Designing an antibody against a bacterial phasin domain-containing protein

The surface we are looking at is a helical face of a bacterial phasin domain-containing protein, where acidic side chains and arginines lie among alanines, leucines and phenylalanines. An antibody Fv covers it with loops from both chains.

The target sequence is: MANQDVRSEAGNGQASTAAPMPPVLLTSLMDGQREVWATGQHLVEEGFSFVLRRLDAQREFFSGLADAKDPEALARLNRAFWDRASADYTGEFEEVARSVQGLVERMQPHDRAA

The starting antibody is: VH: QVQLKESGPGLVAPSQSLSITCTVSGFSLSSYSLNWVRQPPGKGLEWLGMIDSFDITAYNSALKSRLSISKDNSKSQVFLKMNSLHTDDTARYYCARDFLYAIEYWGQGTTLTVSS VL: DIQMTQSPASLSASVGETVTITCRASGNIHNLLAWYQQKQGKSPQLLVYYSYELGDGVPSRFSGSGSGTQYSLKINSLQPEDFGSYYCQHDRSYPYTFGGGTKLEIK

Predicted starting complex, target first:
Amino acid sequence: MANQDVRSEAGNGQASTAAPMPPVLLTSLMDGQREVWATGQHLVEEGFSFVLRRLDAQREFFSGLADAKDPEALARLNRAFWDRASADYTGEFEEVARSVQGLVERMQPHDRAA
Amino acid sequence: QVQLKESGPGLVAPSQSLSITCTVSGFSLSSYSLNWVRQPPGKGLEWLGMIDSFDITAYNSALKSRLSISKDNSKSQVFLKMNSLHTDDTARYYCARDFLYAIEYWGQGTTLTVSS
Amino acid sequence: DIQMTQSPASLSASVGETVTITCRASGNIHNLLAWYQQKQGKSPQLLVYYSYELGDGVPSRFSGSGSGTQYSLKINSLQPEDFGSYYCQHDRSYPYTFGGGTKLEIK
């Protein structure tokens, strides 16, 4: 995880082994890395949860097809399935957008004053 | 026809554990999700948790550390377990099946009283 | 977690009147909202799902509406059998939550 950092440190001439980075800058870089990692972990967990919800909805849809007795029951099932799908996809898009926006705001200096 | 029936101990002492069984008929637990909901006397409905057709569970955030939901598809039974009971856990407990959007079929409920 | 705020907590109305019950969600629930009726001593029954779709056998005098965070249940031409408690509930994401309920009393 430090392979990119190693090369940038080596570019400062006769600088010794541990580049003497100001403590404030080092802390800021570490805070930024933790924020990106936390957001990435949340998005992976959210994505996995979303897939499981869609798989469960798909299984329930096929069970409902087997149980449908008439065209009106089938139409209701189809409408319910696609309405749920639309809401789930829209909601997932909003969650991803919210998470990315939140990361951007937490990495902005002015967010600390609010 | 879809039916759900809860059965439980009725009366339990504080700090003990609760186990309520929901027995279902008219559908397969491998195809549908099941919810647990409770209602304290004279109060509103409170969602406790669910188990879906893939055995994935979710729980009420305030109660999560005390709840466990499991099922036995071959017996058509779903189990609610709750530890460390308080008198505040006195309520009518329902199991209910959802389908895509909403809880569609409800059991009659079983009353749990937590009292010394 | 998404919280549901339901109002009013209680409501009195006469047969034949039209009443409206509202729910506000603390976040966008994308029409993933159900309404339930519970008569005293009975289990809840589904009235509306997906914010506006009527459950099986539900009279057309019931209607649901709303989007985003604001939702309503309207009961036209109130009948004596409509008295009881009403609850909204979202199923947008876990945990699901119910509104606090509305007790409808018929004058």
């Amino acid at each position: 995880m430090a392979n990119q950092d190693v090369r940038s440190e080596a570019g400062n001439g006769q600088a010794s082994t541990a580049a003497p980075m100001p403590p404030v800058l080092l802390t800021s870089l570490m805070d930024g890395q933790r924020e990106v990692w936390a957001t990435g972990q949340h998005l992976v967990e959210e994505g996995f949860s979303f897939v499981l919800r869609r798989l469960d909805a798909q299984r329930e849809f096929f069970s409902g097809l087997a149980d449908a007795k008439d065209p009106e029951a089938l139409a209701r099932l189809n409408r319910a399935f696609w309405d749920r799908a639309s809401a789930d996809y829209t909601g997932e898009f909003e969650e991803v957008a919210r998470s990315v926006q939140g990361l951007v705001e937490r990495m902005q200096p002015h967010d600390r004053a609010a | 026809q879809v039916q759900l029936k809860e059965s439980g101990p009725g009366l339990v002492a504080p700090s003990q554990s609760l186990s309520i069984t929901c027995t279902v008929s008219g559908f397969s637990l491998s195809s549908y999700s099941l919810n647990w909901v409770r209602q304290p006397p004279g109060k509103g409905l409170e969602w406790l948790g669910m188990i879906d057709s893939f055995d994935i569970t979710a729980y009420n955030s305030a109660l999560k550390s005390r709840l466990s939901i499991s099922k036995d598809n071959s017996k058509s039974q779903v189990f609610l377990k709750m530890n460390s009971l308080h008198t505040d856990d006195t309520a009518r407990y329902y199991c209910a099946r959802d389908f895509l959007y909403a809880i569609e079929y409800w059991g009659q409920g079983t009353t749990l009283t937590v009292s010394s | 977690d998404i919280q549901m705020t339901q109002s009013p907590a209680s409501l009195s109305a006469s047969v034949g009147e039209t009443v409206t019950i509202t729910c506000r969600a603390s976040g966008n629930i994308h029409n993933l909202l159900a309404w339930y009726q519970q008569k005293q001593g009975k289990s809840p029954q589904l009235l509306v799902y997906y914010s506006y779709e009527l459950g099986d056998g539900v009279p057309s005098r019931f209607s649901g509406s709303g989007s985003g965070t604001q939702y309503s249940l309207k009961i036209n031409s109130l009948q004596p059998e409509d008295f009881g408690s009403y609850y909204c509930q979202h199923d947008r994401s876990y945990p699901y939550t119910f509104g606090g309920g509305t007790k409808l009393e018929i004058k």

All the structures and outcomes here are predictions, and none has been checked by experiment. Numbering runs sequentially along each chain, rather than by an antibody scheme. I label antibody residues heavy or light, and any other residue belongs to the target. Each step is made on the best design so far, the baseline, and is compared with it.

1. We begin with heavy Y32F and light Y49A, Y50L and Y96Q. Heavy Tyr32 rests on the target's Ser63 and hydrogen-bonds to Asp67, light Tyr50 lies against Asp83, and light Tyr49 and Tyr96 graze the target's Arg76 and Arg84, respectively. The modelled interaction gets weaker, so the baseline stays. Heavy Phe32 keeps Ser63 but lacks the hydroxyl for Asp67, light Leu50 moves to Ala80, and the other two make no lasting contact. The lost hydrogen bond may contribute, but we cannot separate the substitutions.

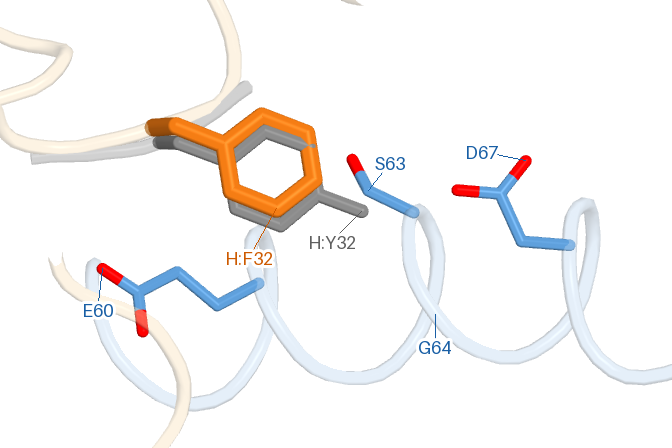
Heavy Y32F beside target Ser63 and Asp67, with the old side chain gray, the new one orange and the target's residues blue. Here and below, any dashes link polar atoms that lie close in one sampled model; only those that persist from model to model count as bonds in the text.

2. Next is light H30Y, in CDR-L1, where the histidine lies along Ala87, Thr90, Gly91 and Glu94 and hydrogen-bonds to that glutamate. This design is predicted to bind more tightly and becomes the baseline. Tyrosine has the same partners, so the contacts do not explain the gain. Perhaps its larger ring covers the small alanine and glycine better in this setting.

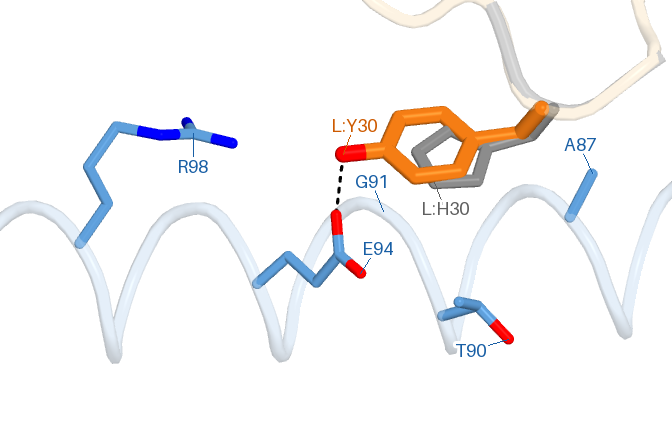
Light H30Y with target Ala87, Thr90, Gly91 and Glu94.

3. In the same loop, light L32W replaces a leucine that sits against Arg84 and Ala87. The substitution is predicted to be severely damaging, and leucine stays. Tryptophan reaches Asp83 as well, but the antibody shifts on the target and heavy Phe99 loses Leu77. The likely reading is that the indole is too bulky to fit without moving the interface.

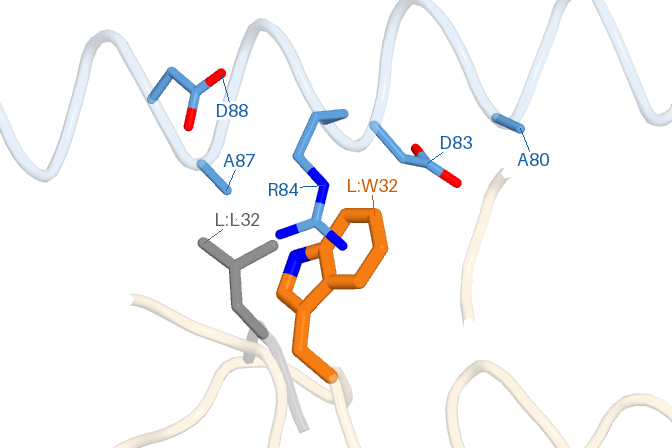
Light L32W with target Asp83, Arg84 and Ala87.

4. Over in CDR-H2, heavy F54L changes a ring that covers Leu55, Asp56 and Arg59. Predicted binding is about the same, and the baseline stands. Leucine keeps Leu55 and Asp56 but no longer reaches Arg59, which suggests that a smaller hydrophobic group does most of the job.

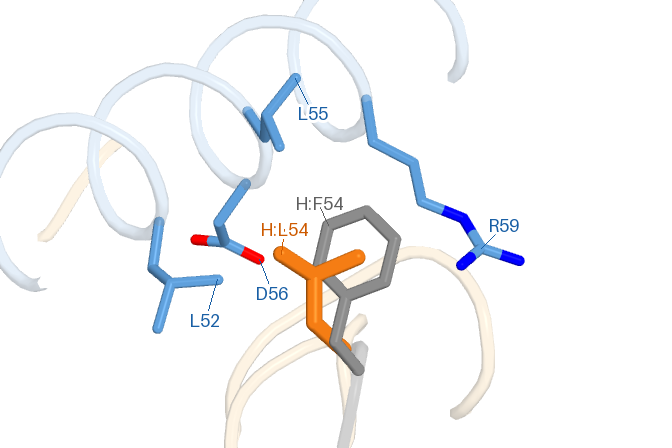
Heavy F54L with target Leu55, Asp56 and Arg59.

5. This step combines heavy S53P, F54R and L100I with light D91V. Heavy Ser53 hydrogen-bonds to Asp56 and Arg59, both also touched by heavy Phe54. Heavy Leu100 nestles among Ala57, Ala80 and Phe81, its backbone bonded to Glu60, and light Asp91 forms a salt bridge with Arg84. The set is predicted to impair binding and is dropped. Proline loses the hydrogen bonds, and the new arginine pairs with Asp56 but approaches the positive Arg59. Isoleucine loses Ala57, Phe81 and the Glu60 bond, while valine lets go of Arg84. Any of these could contribute.

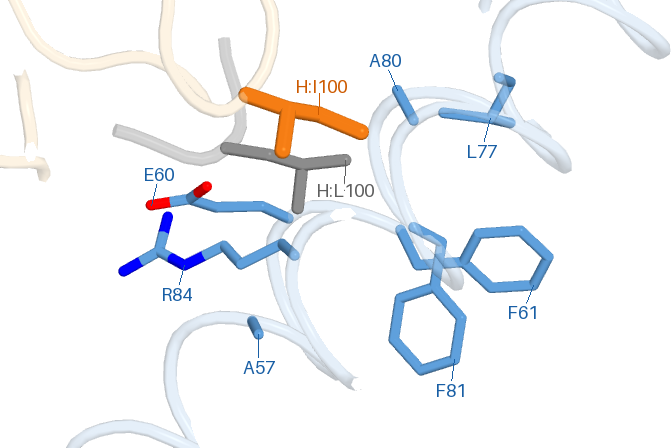
Heavy L100I with target Ala57, Glu60, Leu77, Ala80 and Phe81.

6. Now take heavy S53Y and L100Y with light Y30L and D91W. The heavy serine bonds to Asp56 and Arg59, and the heavy leucine touches Ala57, Ala80 and Phe81. The light tyrosine bonds to Glu94, and the light aspartate pairs with Arg84. The modelled interaction gets much weaker, and we keep the baseline. The antibody cannot be placed reliably, so there are no new contacts to read. Crowding by three new aromatic side chains is one possibility.

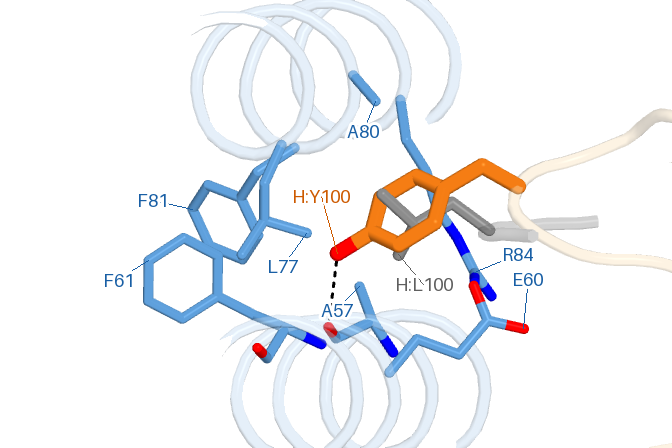
Heavy L100Y with target Ala57, Glu60, Ala80 and Phe81.

7. Heavy F99L alters a CDR-H3 ring that leans on Leu77 and Ala80. It is predicted to be tolerated, with no clear gain, and is not carried forward. Leucine holds on to Leu77 and meets Glu60 in place of Ala80, so this contact does not seem to require an aromatic ring.

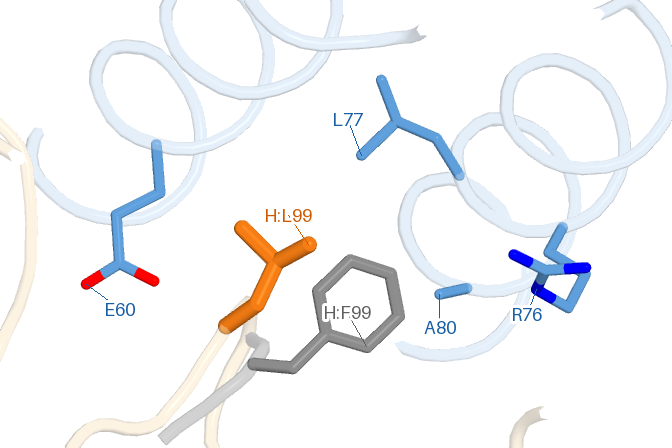
Heavy F99L with target Glu60, Leu77 and Ala80.

8. Further along that loop comes heavy Y101D. In the current baseline, the tyrosine touches Arg53, Ala57 and Arg84, and hydrogen-bonds to Asp56 and the backbone of Arg53. The modelled interaction is essentially unchanged, and so is our baseline. Aspartate forms a salt bridge with Arg84 but sits near the acidic Asp56 and Glu60. The attraction plausibly offsets the repulsion and lost packing.

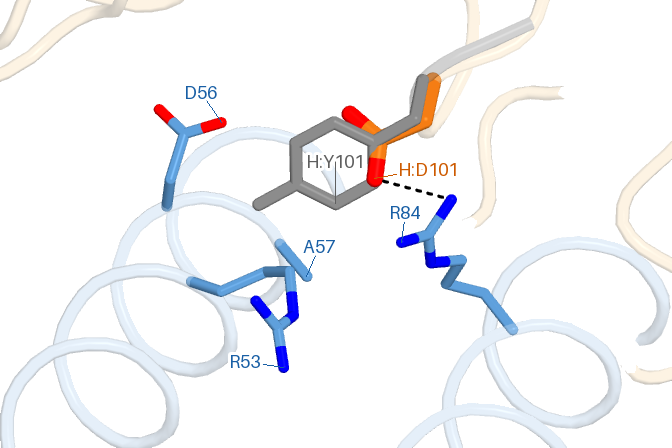
Heavy Y101D with target Arg53, Asp56, Ala57 and Arg84.

9. At the same position, heavy Y101F removes the hydroxyl from the tyrosine that bonds to Arg53 and Asp56. This is predicted to be advantageous and gives us a new baseline. Phenylalanine lies against Arg53, Asp56, Ala57 and Arg84 without either hydrogen bond. Burying a hydroxyl means stripping water from it, and those bonds may not have repaid the cost. Notice that even charged residues offer carbon surfaces to a ring.

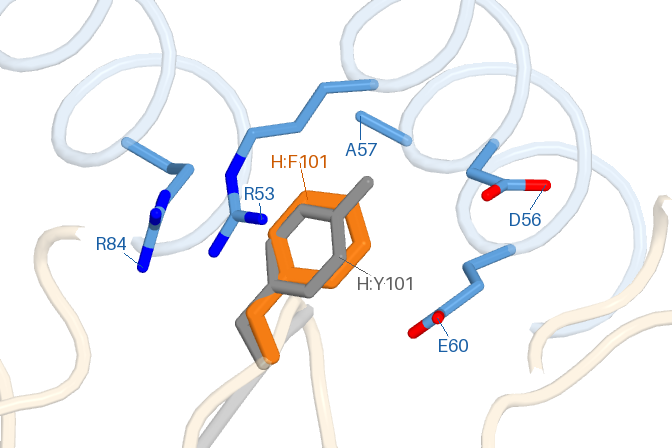
Heavy Y101F with target Arg53, Asp56, Ala57 and Arg84.

10. Here heavy S53N, F54W and F101Y join light D91N. Heavy Ser53 bonds to Asp56 and Arg59, heavy Phe54 covers those and Leu55, and heavy Phe101 sits as just described. Light Asp91 pairs with Arg84 and bonds through its backbone to Arg53 and Arg84. The variant is predicted to bind more weakly and is set aside. Both CDR-H2 replacements hydrogen-bond to Asp56, but heavy Tyr101 moves to Ala80, and light Asn91 retains only the backbone bond to Arg84. Undoing step 9 and losing the salt bridge are both plausible causes.

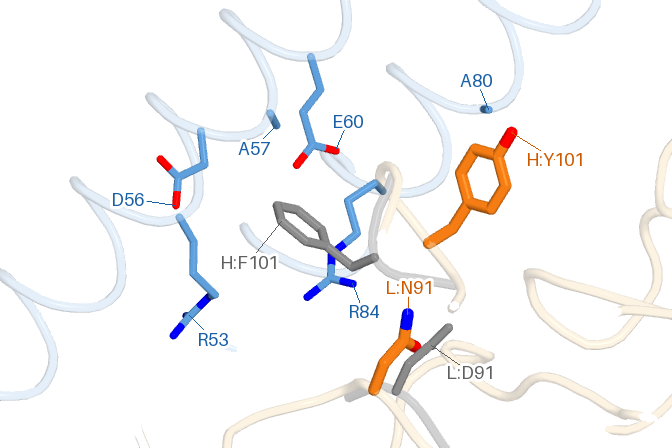
Heavy F101Y and light D91N with target Arg53, Asp56, Ala80 and Arg84.

11. Consider heavy L100P with light Y49K, D91Y and R92E. Heavy Leu100 contacts Ala57, Ala80 and Phe81 and bonds to Glu60. Light Tyr49 touches Ala80, light Asp91 pairs with Arg84, and light Arg92 only brushes Arg53, Arg84 and Gly91. Together they are predicted to impair binding greatly, and none is kept. No dependable arrangement of the complex emerges. From chemistry alone, proline has no backbone NH to offer Glu60, and tyrosine cannot replace the charge facing Arg84.

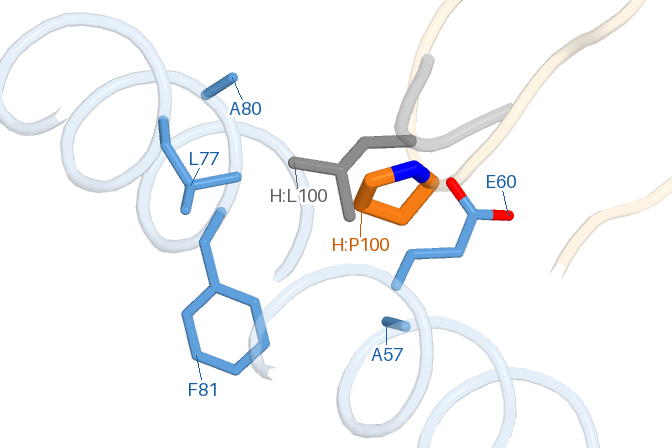
Heavy L100P, laid onto the earlier design's pose, with target Ala57, Glu60, Ala80 and Phe81.

12. The next set is heavy S33V and L100F with light E53R and S93K. Heavy Ser33 just skims Glu60, and heavy Leu100 occupies its patch of Ala57, Ala80 and Phe81. Light Glu53 pairs with Arg79 but lies near Asp83, and light Ser93 has no regular partner. The modelled interaction gets stronger, and all four enter the baseline. Heavy Val33 meets Asp56, while heavy Phe100 keeps the leucine's contacts and extends to Phe61 and Leu77. Light Arg53 bridges to Asp83, though it now faces a like charge in Arg79, and light Lys93 gains a salt bridge with Glu46. Packing, charge pairing or both could be responsible.

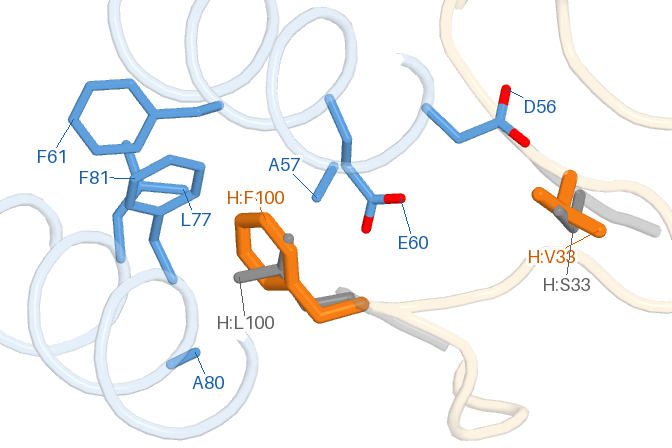
Heavy L100F and S33V with target Asp56, Glu60, Phe61, Leu77 and Phe81.

13. We turn to heavy F99R and F101K with light L32R and Y50W. Heavy Phe99 now rests on Arg76 and Ala80, and heavy Phe101 on the target's Arg53, Asp56, Ala57 and Arg84. Light Leu32 touches Arg84 and Ala87, and light Tyr50 touches Asp83. This design is predicted to bind far more weakly, and the baseline holds. Its position on the target is too uncertain to interpret, but three new positive charges at sites facing arginines could well be repelled.

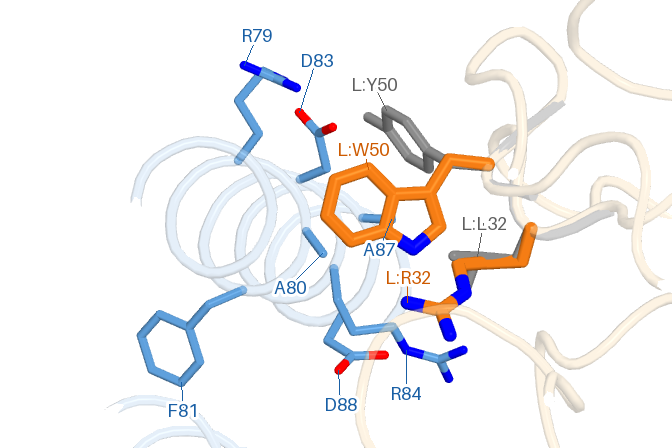
Light L32R and Y50W, laid onto the earlier design's pose, with target Asp83, Arg84 and Ala87.

14. Heavy D98I and F99A come with light Y50E and K93Y. Heavy Asp98 lies near Glu60, heavy Phe99 covers Arg76 and Ala80, light Tyr50 meets Asp83, and light Lys93 pairs with Glu46. The combination is predicted to be highly damaging and is discarded. Isoleucine removes a like-charge pairing but finds no partner, and alanine gives up the ring's packing. Light Glu50 touches Ala80 while bringing its charge near Asp83, and light Tyr93 loses the salt bridge. Those costs probably outweigh any relief near Glu60.

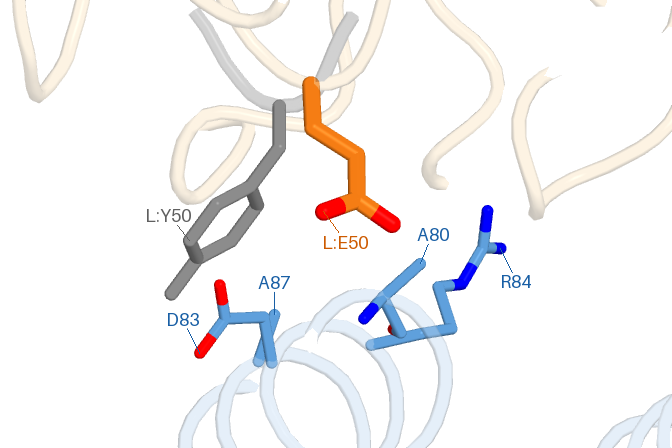
Light Y50E with target Ala80, Asp83, Arg84 and Ala87.

15. Light L32F returns us to the leucine against Arg84 and Ala87. The modelled interaction gets weaker, so leucine remains. Phenylalanine adds a contact with Asp88, but nearby light Tyr30 loses Thr90 and its hydrogen bond to Glu94. As with tryptophan, extra bulk here seems to disturb contacts elsewhere.

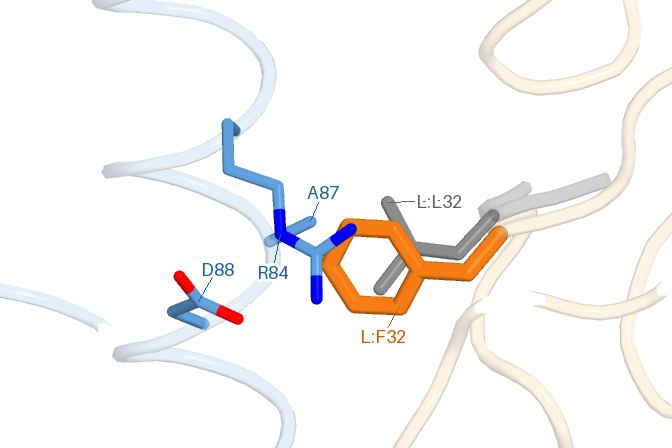
Light L32F with target Arg84, Ala87 and Asp88.

16. Heavy F100L reverses one part of step 12, replacing the ring that touches Ala57, Glu60, Phe61, Leu77, Ala80 and Phe81. Predicted binding hardly moves, and the baseline keeps phenylalanine. Leucine retains Ala57, Ala80, Phe81 and the backbone bond to Glu60, while heavy Phe99 picks up Leu77. So the gain in step 12 probably does not rest on this ring alone.

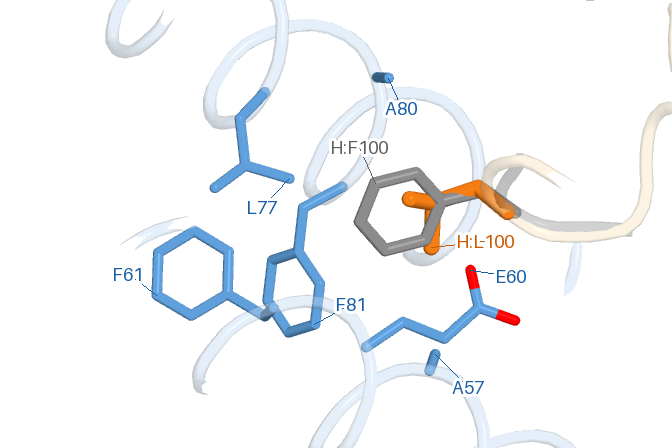
Heavy F100L with target Ala57, Glu60, Phe61, Leu77, Ala80 and Phe81.

17. Light Y30H reverses step 2, at a tyrosine that now lies along Thr90, Gly91 and Glu94 and bonds to that glutamate. It is predicted to be tolerated, with binding about level, and tyrosine stays. Histidine loses Thr90 but keeps Gly91 and the Glu94 bond. Tyrosine's earlier advantage apparently depends on the rest of the interface, in a way the contacts do not settle.

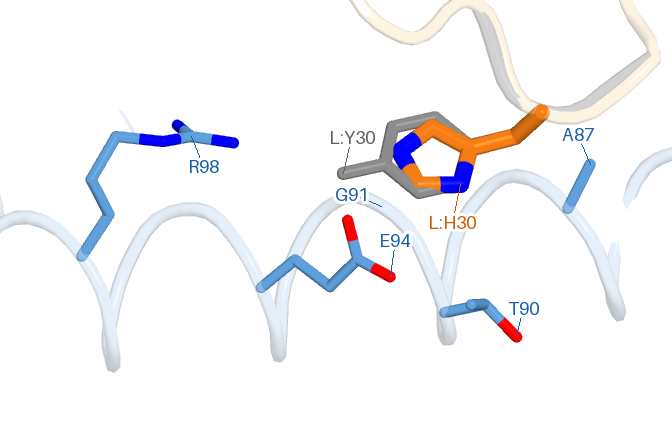
Light Y30H with target Thr90, Gly91 and Glu94.

The best design overall is the one from step 12, predicted to bind far more tightly than the start. It carries heavy S33V, L100F and Y101F, and light H30Y, E53R and S93K.

Its sequence is: VH: QVQLKESGPGLVAPSQSLSITCTVSGFSLSSYVLNWVRQPPGKGLEWLGMIDSFDITAYNSALKSRLSISKDNSKSQVFLKMNSLHTDDTARYYCARDFFFAIEYWGQGTTLTVSS VL: DIQMTQSPASLSASVGETVTITCRASGNIYNLLAWYQQKQGKSPQLLVYYSYRLGDGVPSRFSGSGSGTQYSLKINSLQPEDFGSYYCQHDRKYPYTFGGGTKLEIK

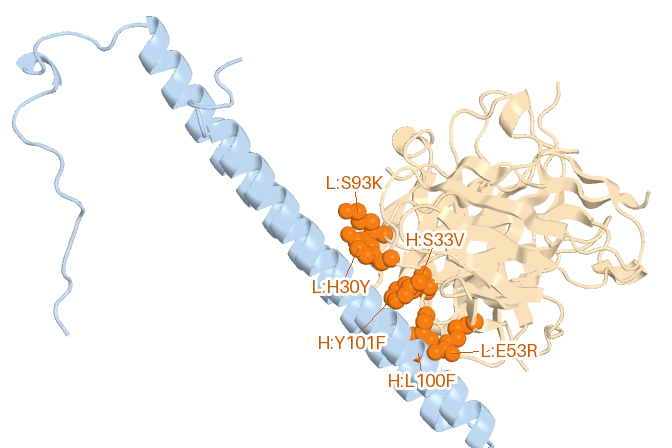
The whole final complex, with the target pale blue, the antibody pale orange and the side chains that differ from the start as orange spheres.

So what does this target want from a binder? The predictions favor a hydrophobic CDR-H3 against Ala57, Leu77, Ala80 and Phe81, with the backbone of heavy position 100 bonded to Glu60. Phenylalanine or leucine serves at heavy 99 and 100, as at heavy 54 beside Leu55. At heavy 101, phenylalanine is preferred to tyrosine. Light 30 suits a ring that can hydrogen-bond to Glu94, and light 32 suits a compact leucine.

Around these, the favored designs keep heavy Ser53 bonded to Asp56, light Tyr50 against Asp83 and light Asp91 paired with Arg84. Every set that replaces one of them is predicted to impair binding, although none is changed alone. Heavy Val33 and positive charges at light 53 and 93, facing Asp83 and Glu46, are likewise supported only as part of a group.

The clearest thing to avoid is a large aromatic side chain at light 32. More tentatively, the predictions also disfavor proline at heavy 100 and positive charges in place of the hydrophobic residues that lie against the target's arginines.